Fitting a nanobody to a helical surface of PhoU

The site considered here, on the phosphate-specific transport system accessory protein PhoU from Micrococcaceae, posed a problem of mixed chemistry. Its helices presented leucine, alanine and valine alongside acidic side chains, and its loops exposed backbone groups. A binder had to cover the nonpolar surface without stripping water from polar groups and leaving them unpaired.

The target sequence was: MRKLFMAEMEAVGDDLVEMATLVNRAMKQARVALEAHDVGLAETVIAQDARIDYLQNALDERTIELLLLQNPVATDLRLLVAALRVSSSMERMGDLARHVAALVRLRHPGHVIPEPSRLEVAEMAELAVSVGEHLERLMTSYDLTEGRDIVKINNDIDILHSQIMNNVTENVWSLTAPQAQDLTLLTMRLERFGDHAVSISRKIAYLVTGEWEPPVIA

The starting nanobody, of 120 residues, was: DVQLVESGGGLVQAGGSLGLSCAASGTISGIWAVGWYRQAPGKQREMVATSYSGGSTEYADSAKGRFTISRDNAKNTVYLQMNSLKPEDTAVYYCNYAPIFPSSTRPDYWGQGTQVTVSS

Predicted structure:
Amino acid sequence: MRKLFMAEMEAVGDDLVEMATLVNRAMKQARVALEAHDVGLAETVIAQDARIDYLQNALDERTIELLLLQNPVATDLRLLVAALRVSSSMERMGDLARHVAALVRLRHPGHVIPEPSRLEVAEMAELAVSVGEHLERLMTSYDLTEGRDIVKINNDIDILHSQIMNNVTENVWSLTAPQAQDLTLLTMRLERFGDHAVSISRKIAYLVTGEWEPPVIA
Amino acid sequence: DVQLVESGGGLVQAGGSLGLSCAASGTISGIWAVGWYRQAPGKQREMVATSYSGGSTEYADSAKGRFTISRDNAKNTVYLQMNSLKPEDTAVYYCNYAPIFPSSTRPDYWGQGTQVTVSS
Repeated sequence: MRKLFMAEMEAVGDDLVEMATLVNRAMKQARVALEAHDVGLAETVIAQDARIDYLQNALDERTIELLLLQNPVATDLRLLVAALRVSSSMERMGDLARHVAALVRLRHPGHVIPEPSRLEVAEMAELAVSVGEHLERLMTSYDLTEGRDIVKINNDIDILHSQIMNNVTENVWSLTAPQAQDLTLLTMRLERFGDHAVSISRKIAYLVTGEWEPPVIA
Repeated sequence: DVQLVESGGGLVQAGGSLGLSCAASGTISGIWAVGWYRQAPGKQREMVATSYSGGSTEYADSAKGRFTISRDNAKNTVYLQMNSLKPEDTAVYYCNYAPIFPSSTRPDYWGQGTQVTVSS
């Protein structure tokens, strides 16, 4: 029984690592598709989200089987619940990357990013890609410095998001209504991508230390 | 790469005491539990004591009240103090570091083992 439980836990761990890899790839490709106006790459990102959805469902089913067919102690239950929550957050991150790519497809052959906002949006997207890269490293190594870096990067995303939204509200860039809507949706998706990664980082830190990390204020 | 090195084993009279230690070399991150297991000849390896990341501990029934697990996270070292030893405690003792969400690339870490022999 203990050997079977450990083998199934390794399968859960392998699925979590693969999900993190796919989420990182999805956001990287979504950013490239966004900046290059590449509808073909955008469609690739959209299609690849099915693998992330599949992995979450498979992990859910494996975890339910472990809960039903094994005799888990309270500490094993904590790990299984955490695995479910982490995989759910990664599925949402994949979905957010898919929706960034969907915006590229929607506006093809036009552009999603209004020219006056281009530099700010490019910086925000680069930060989101960096979050995805740190997430993959966190999930492969469980090095808590990766998680702390995610929190710091997300603080920068939040600052930039607020700046962009203020410019939209104050009409600094003289955007059309469709441009303002697209920019709002795009930046919200990038900001929420970061938020989910922070949630994962804090959960991993709690499991490792037994203590919630204090907020990092940039 | 991580290596675990146990020490403190040896021969002791029944009723005596031994302290085991396990030092981890290399970089360790993401460890959920550290503990001690033992294996007597012809028997399966069994948990003796476990210390979880949240500070809780778990002991086998045969060890409760006699054995104490402790850890020094700054030194990456886990200890097992064994008191009131019995001949039935004779075994090879292994330390274990268990990562959160073990995977095919990050399995549990095991030491080489240290022999504990309790004579009557």

Residues are numbered sequentially along each chain, not by an antibody convention. All structures and binding effects described here were computed, and none was measured. Each mutant was made from, and compared with, the best design up to that point, called the working design.

The first mutant changed serine 29 to proline in the binding loop CDR1, with isoleucine 100 to valine and proline 102 to methionine in CDR3. Ser29 had hydrogen-bonded to the backbone of target Ser141, Ile100 had rested against target Tyr142, Leu207 and Val208, and Pro102 had grazed target Met9, Glu10 and Gly13. I would call the combination a predicted winner for binding, and it became the working design. Pro29 now lay against target Asp143, Val100 kept Tyr142 and Leu207, and Met102 reached target Met6 and Glu10. Binder Tyr52 also gained a hydrogen bond to target Thr75. Proline may have stiffened its loop and methionine may have covered more surface, but their effects could not be separated.

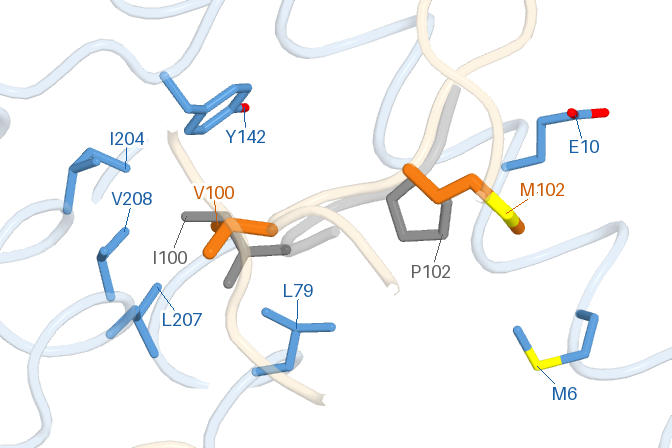
Isoleucine 100 to valine and proline 102 to methionine are shown near target Met6, Glu10, Tyr142 and Leu207, with old side chains gray, new ones orange and target residues blue. Throughout, dashed lines are the polar contacts of just the one model drawn; the text counts only contacts that most of the models share.

Serine 53 to alanine, in CDR2, came with threonine 105 to valine, in CDR3. Ser53 had hydrogen-bonded to the backbone of target Leu207 and touched Val208, while Thr105 had only brushed target Asp14. Per the model, the pair probably did not alter affinity, and it was not retained. Ala53 sat against target Val208 and Thr209, and Val105 remained at the margin of the interface. The serine hydrogen bond was apparently dispensable, at least in this pairing.

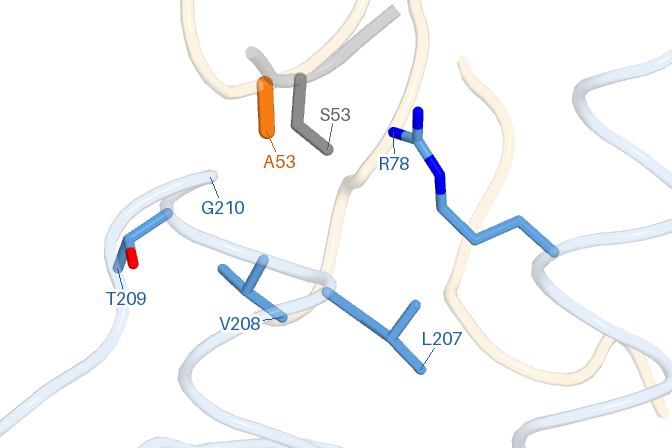
Serine 53 to alanine is shown beside target Leu207, Val208 and Thr209.

The next mutant combined proline 29 to glutamate, glycine 30 to asparagine and tyrosine 52 to valine. Pro29 had touched target Asp143, Gly30 had shared a backbone-to-backbone hydrogen bond with target Tyr142, and Tyr52 had both contacted and hydrogen-bonded to target Thr75. The binder bearing these substitutions underperformed the working design in the prediction and was set aside. Glu29 found no stable partner, and Val52 touched Thr75 without the hydrogen bond. Asn30 still bonded to the Tyr142 backbone, but binder Arg106 lost its bond to the backbone of target Ser141. The lost bonds, or a carboxylate brought near Asp143, may have outweighed new contacts elsewhere.

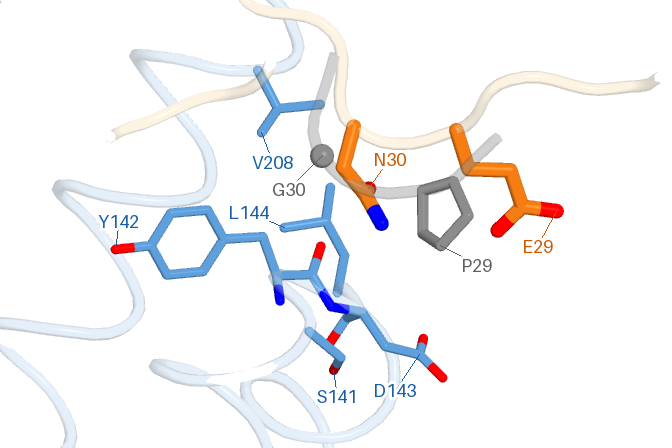
Glycine 30 to asparagine and proline 29 to glutamate are shown with target Ser141, Tyr142 and Asp143.

Proline 29 to serine was then joined by glycine 54 to leucine and phenylalanine 101 to tryptophan. Pro29 had leaned on target Asp143, and Gly54 had skimmed target Thr209 and Gly210. Phe101 had occupied a hydrophobic pocket formed by target Leu16, Leu79, Ala82, Ala83, Tyr142, Ile204 and Leu207. In computed binding, this variant performed on par with the working design, which stayed as it was. Trp101 kept the pocket contacts, added target Val86 and Met139, and hydrogen-bonded to the Leu79 backbone. Leu54 met target Arg78, Tyr206 and Gly210, and Ser29 regained its original bond, while Met102 lost target Glu10. The pocket seemed able to take a larger ring, although the longer list of contacts brought no net gain.

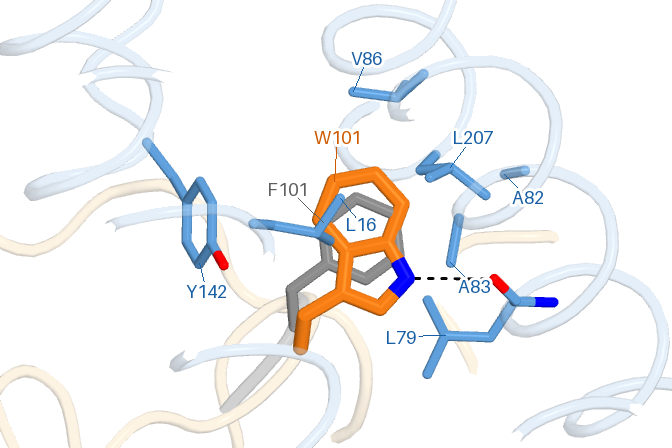
Phenylalanine 101 to tryptophan is shown among target Leu16, Leu79, Ala82, Ala83, Val86, Tyr142 and Leu207.

Serine 53 to leucine was tested alone, replacing the hydroxyl group bonded to the backbone of target Leu207. I would call it a predicted loser by a wide margin, and it was discarded. The nanobody could no longer be placed reliably on the target. Since alanine had been tolerated here, the bulk of leucine was a likelier cause than the missing hydrogen bond.

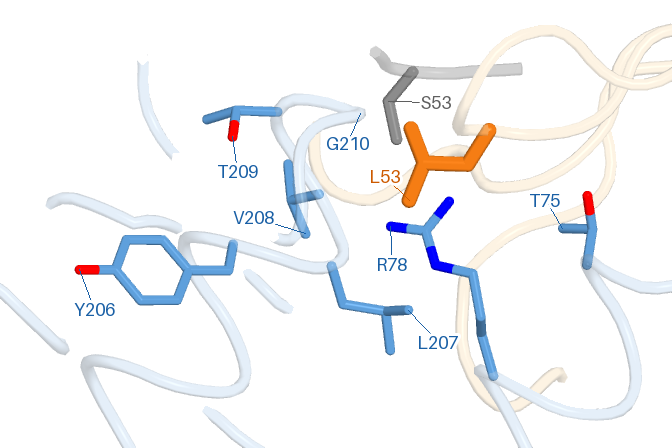
Serine 53 to leucine is shown near target Leu207, Val208, Thr209 and Gly210.

Serine 103 to asparagine and serine 104 to threonine altered neighboring residues of CDR3. Ser103 had lain against target Gly13 and Asp14. Ser104 had touched target Glu10 and held Asp14 through both backbone and side-chain hydrogen bonds. Per the model, the pair probably lowered affinity greatly, and it was not kept. No dependable bound arrangement emerged. Threonine preserves a hydroxyl group, so the added volume of either residue, close against a helix, was a plausible cause.

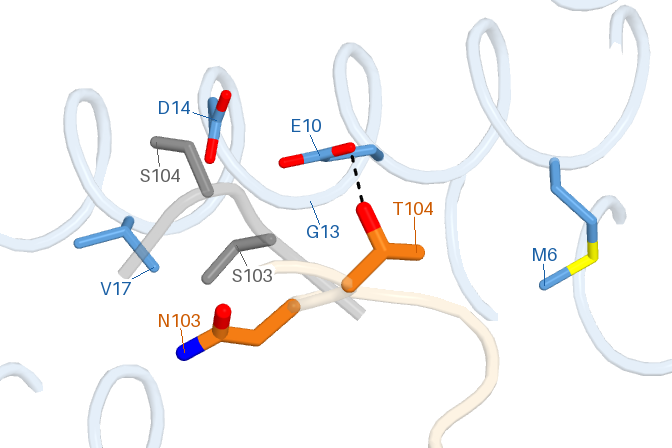
Serine 103 to asparagine and serine 104 to threonine are shown with target Glu10, Gly13 and Asp14.

Glycine 30 to phenylalanine put an aromatic ring on the residue whose backbone paired with that of target Tyr142. The binder bearing it was predicted to fall far short of the working design and was dropped. Its position on the target became uncertain. Glycine probably allowed a close approach or a backbone conformation that a large side chain could not accommodate.

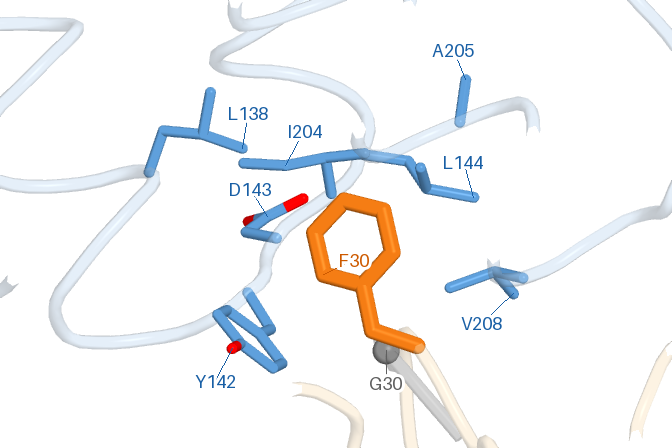
Glycine 30 to phenylalanine is shown near target Tyr142, Asp143, Leu144 and Val208.

Another mutant carried proline 29 to asparagine, glycine 30 to lysine and serine 103 to glycine. On the target, the old residues had contacted Asp143, the Tyr142 backbone, and Gly13 with Asp14, respectively. In modelled binding, this variant performed far worse than the working design and was rejected. There was no trustworthy complex to inspect. A long side chain at position 30 was a reasonable suspect, given the phenylalanine result, but the other substitutions may have contributed.

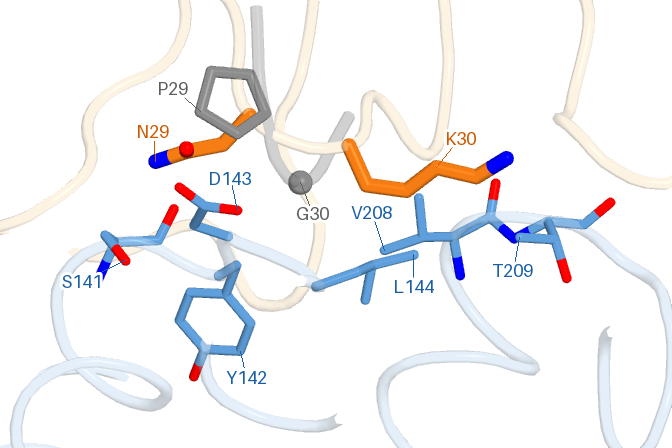
Glycine 30 to lysine and proline 29 to asparagine are superimposed on the working design's pose, beside target Ser141, Tyr142 and Asp143.

Serine 103 to isoleucine, made alone, enlarged the residue facing target Gly13 and Asp14. I would call it a loser for predicted binding, and serine stayed. Ile103 kept both contacts and reached target Val17, and Arg106 gained a bond to the backbone of target Thr140, but Met102 lost its contact with target Glu10. The branched side chain may have nudged the loop away from its preferred seat, although the contacts alone did not explain the decline.

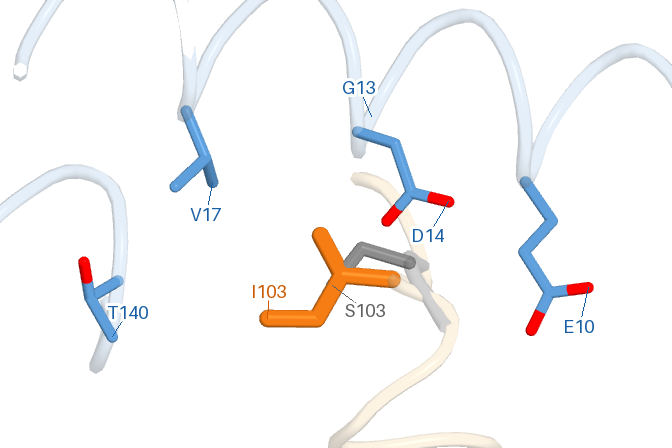
Serine 103 to isoleucine is shown facing target Gly13, Asp14 and Val17.

Serine 103 to glycine was next paired with serine 104 to arginine, replacing the side chains that lay over target Gly13 and hydrogen-bonded to target Asp14. Per the model, these substitutions probably reduced affinity sharply, and neither was adopted. The calculation settled on no convincing complex. Arginine might seem a natural partner for target Glu10 and Asp14, but it probably could not reproduce the short-range geometry of serine, and glycine may also have loosened the loop.

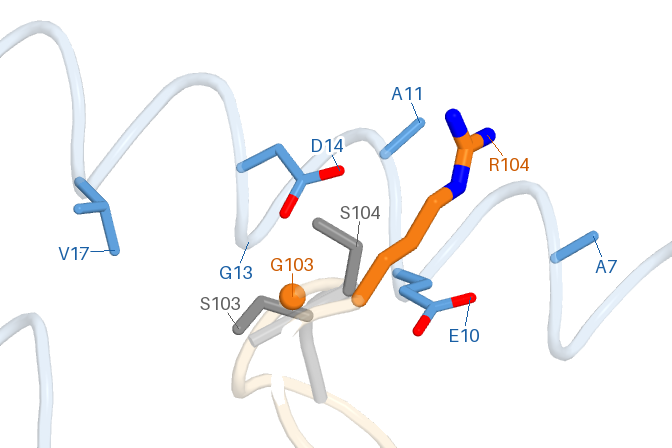
Serine 104 to arginine and serine 103 to glycine are shown with target Glu10, Gly13 and Asp14.

Valine 100 to tyrosine, serine 104 to alanine and arginine 106 to tyrosine were made together. Val100 had contacted target Tyr142 and Leu207, Ser104 had bonded to target Asp14, and Arg106 had lain along target Ser141 and Tyr142, bonding to the backbone of the former. The binder bearing all three greatly underperformed the working design in the computation and was abandoned. Its binding mode was unresolved. Crowding at position 100 and loss of the Ser104 hydroxyl were both credible causes, but neither was isolated.

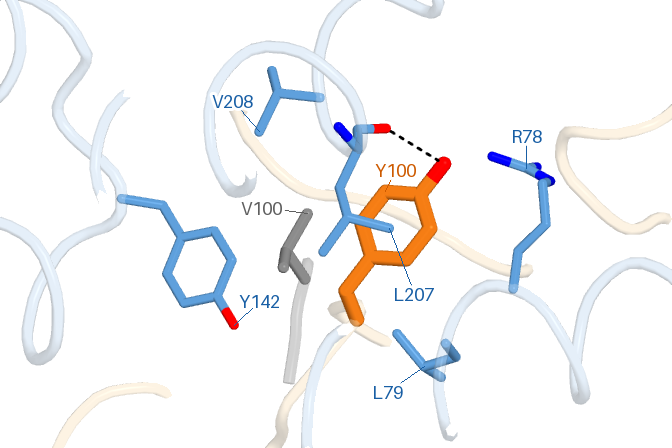
Valine 100 to tyrosine is shown among target Leu79, Tyr142, Leu207 and Val208.

Tryptophan 32 to arginine, in CDR1, accompanied arginine 106 to valine. Trp32 had covered target Thr75 and Leu79, while Arg106 had engaged target Ser141 and Tyr142. Against the target, this variant was predicted to perform better than the working design, and it took that role. Arg32 contacted target Leu79 and Leu207, Val106 settled against target Thr140 and Tyr142, and binder Thr105 also met Thr140. Arginine's methylene groups may have preserved nonpolar contact while its charge suited an acidic target, and compact valine may have fitted well beside Tyr142. The gain could be assigned only to the pair.

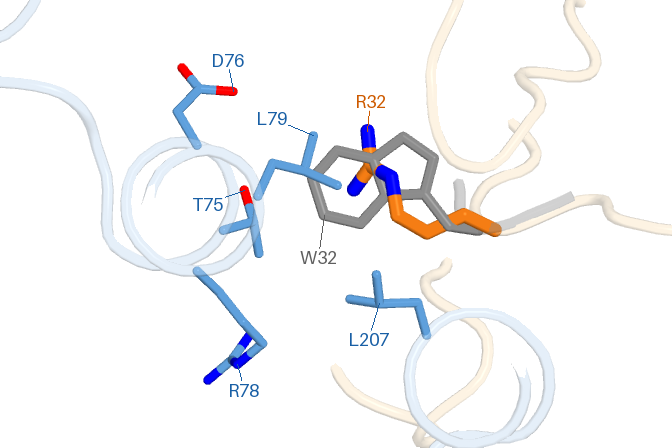
Tryptophan 32 to arginine is shown near target Thr75, Asp76, Leu79 and Leu207.

Isoleucine 31 to arginine was combined with serine 53 to lysine. Ile31 had scarcely reached target Val208, and Ser53 by now bonded to the Val208 backbone and touched target Thr209. I would call this mutant a heavy loser in predicted binding, and it was not carried forward. Arg31 made only glancing contact, whereas Lys53 spread across the target from Leu207 to Gly210. As with leucine, a large residue seemed ill suited to position 53, however much surface it touched, though Arg31 may have shared the blame.

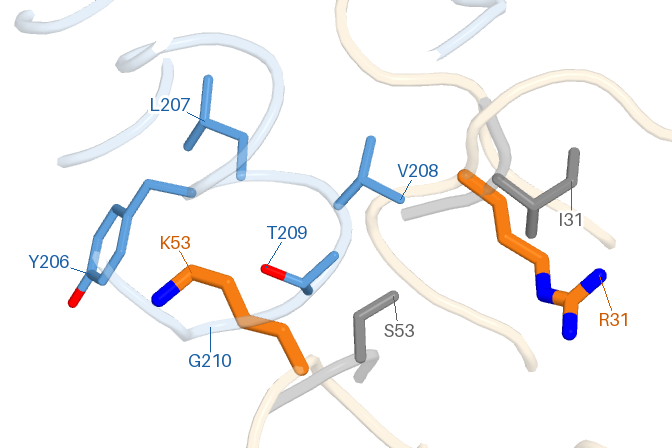
Serine 53 to lysine and isoleucine 31 to arginine are shown beside the target segment from Tyr206 to Gly210.

Proline 107 to arginine changed a CDR3 residue that had made no lasting contact with the target. Per the model, it probably boosted affinity, and the mutant became the working design. Arg107 formed a salt bridge with target Glu10, and Arg32 gained a hydrogen bond to the backbone of target Thr75. Phe101 lost contact with target Ile204, and Thr105 with target Thr140. The new charge pair was the simplest explanation, although removing proline may also have let the loop adjust.

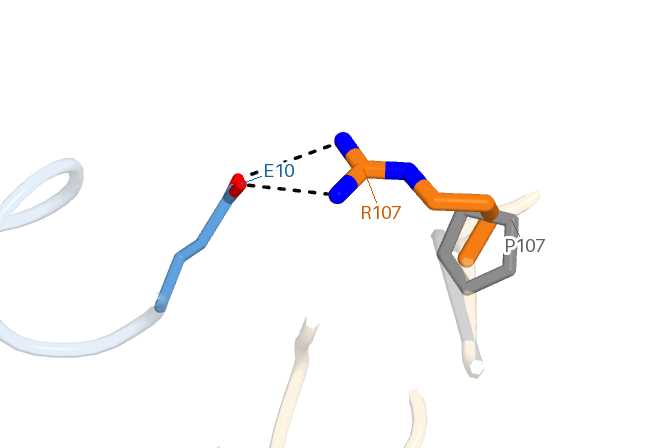
Proline 107 to arginine is shown with target Glu10.

Methionine 102 to phenylalanine replaced a side chain that by this stage only brushed target Met6, Met9, Glu10 and Gly13. The binder bearing it was predicted to underperform the working design severely, so methionine remained. Phe102 lay against Glu10 and some contacts appeared elsewhere, but Arg32 lost its hold on target Thr75. A rigid ring beside a carboxylate may have hindered its solvation, though the contacts did not account for so large a loss.

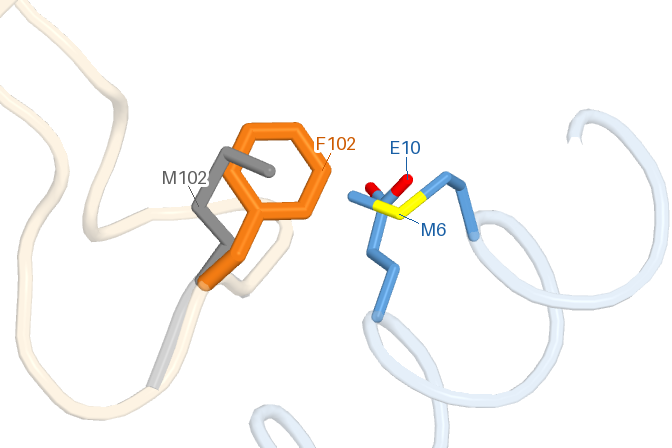
Methionine 102 to phenylalanine is shown beside target Met6 and Glu10.

Glycine 30 to proline was tested with serine 103 to aspartate and valine 106 to serine. Gly30 had paired with the backbone of target Tyr142, Ser103 had faced target Gly13 and Asp14, and Val106 had touched target Thr140 and Tyr142. In computed binding, the variant performed far worse than the working design and was not kept. No reliable placement was found. Proline lacks an amide hydrogen and restricts the backbone, aspartate could repel Asp14, and serine offers less nonpolar surface, so any of the three might have been responsible.

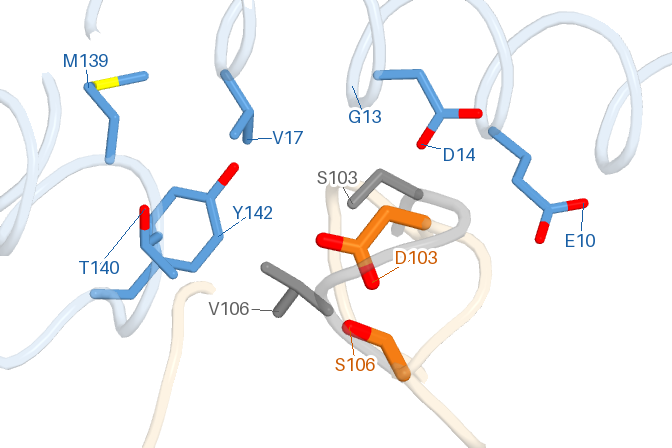
Serine 103 to aspartate and valine 106 to serine are shown with target Gly13, Asp14, Thr140 and Tyr142.

The best design overall carried serine 29 to proline, tryptophan 32 to arginine, isoleucine 100 to valine, proline 102 to methionine, arginine 106 to valine and proline 107 to arginine. It was predicted to bind far better than the starting nanobody, and its interface was modelled with confidence.

Its sequence was: DVQLVESGGGLVQAGGSLGLSCAASGTIPGIRAVGWYRQAPGKQREMVATSYSGGSTEYADSAKGRFTISRDNAKNTVYLQMNSLKPEDTAVYYCNYAPVFMSSTVRDYWGQGTQVTVSS

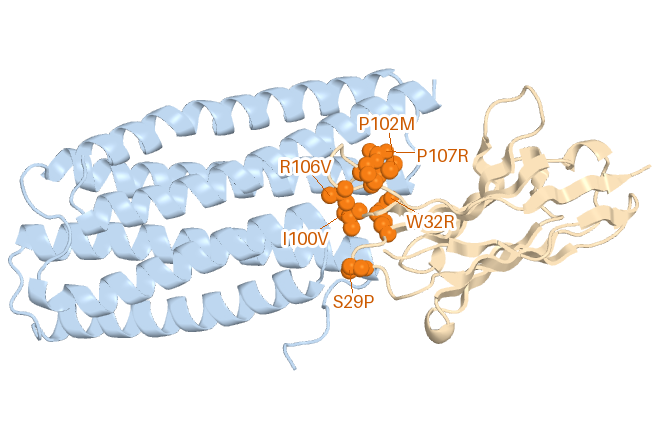
The whole final complex is shown with the target pale blue, the binder pale orange and the side chains that differ from the start as orange spheres.

Taken together, the predictions favored a nonpolar center with small residues close around it. An aromatic side chain at binder position 101 filled the pocket around target Leu16, Leu79 and Ala83. Phenylalanine sufficed, and tryptophan was tolerated in a combined mutant. Valines at 100 and 106 both lay against target Tyr142. Gly30 supplied a backbone bond to that same residue, Ser103 fitted over target Gly13, and Ser104 held target Asp14. Position 53 suited serine or alanine. Arginine at 107, paired with target Glu10, was the one improvement traced to a single substitution, whereas Pro29, Arg32, Met102 and the two valines were favored as members of groups.

The predictions disfavored added bulk at positions 30, 53 and 103, and phenylalanine at 102. Every mutant that replaced Ser104 also fared far worse, although that residue was never changed alone. Positive charge was no general remedy for this acidic target, and additional contacts did not reliably improve computed binding, least of all where a small residue already fitted closely.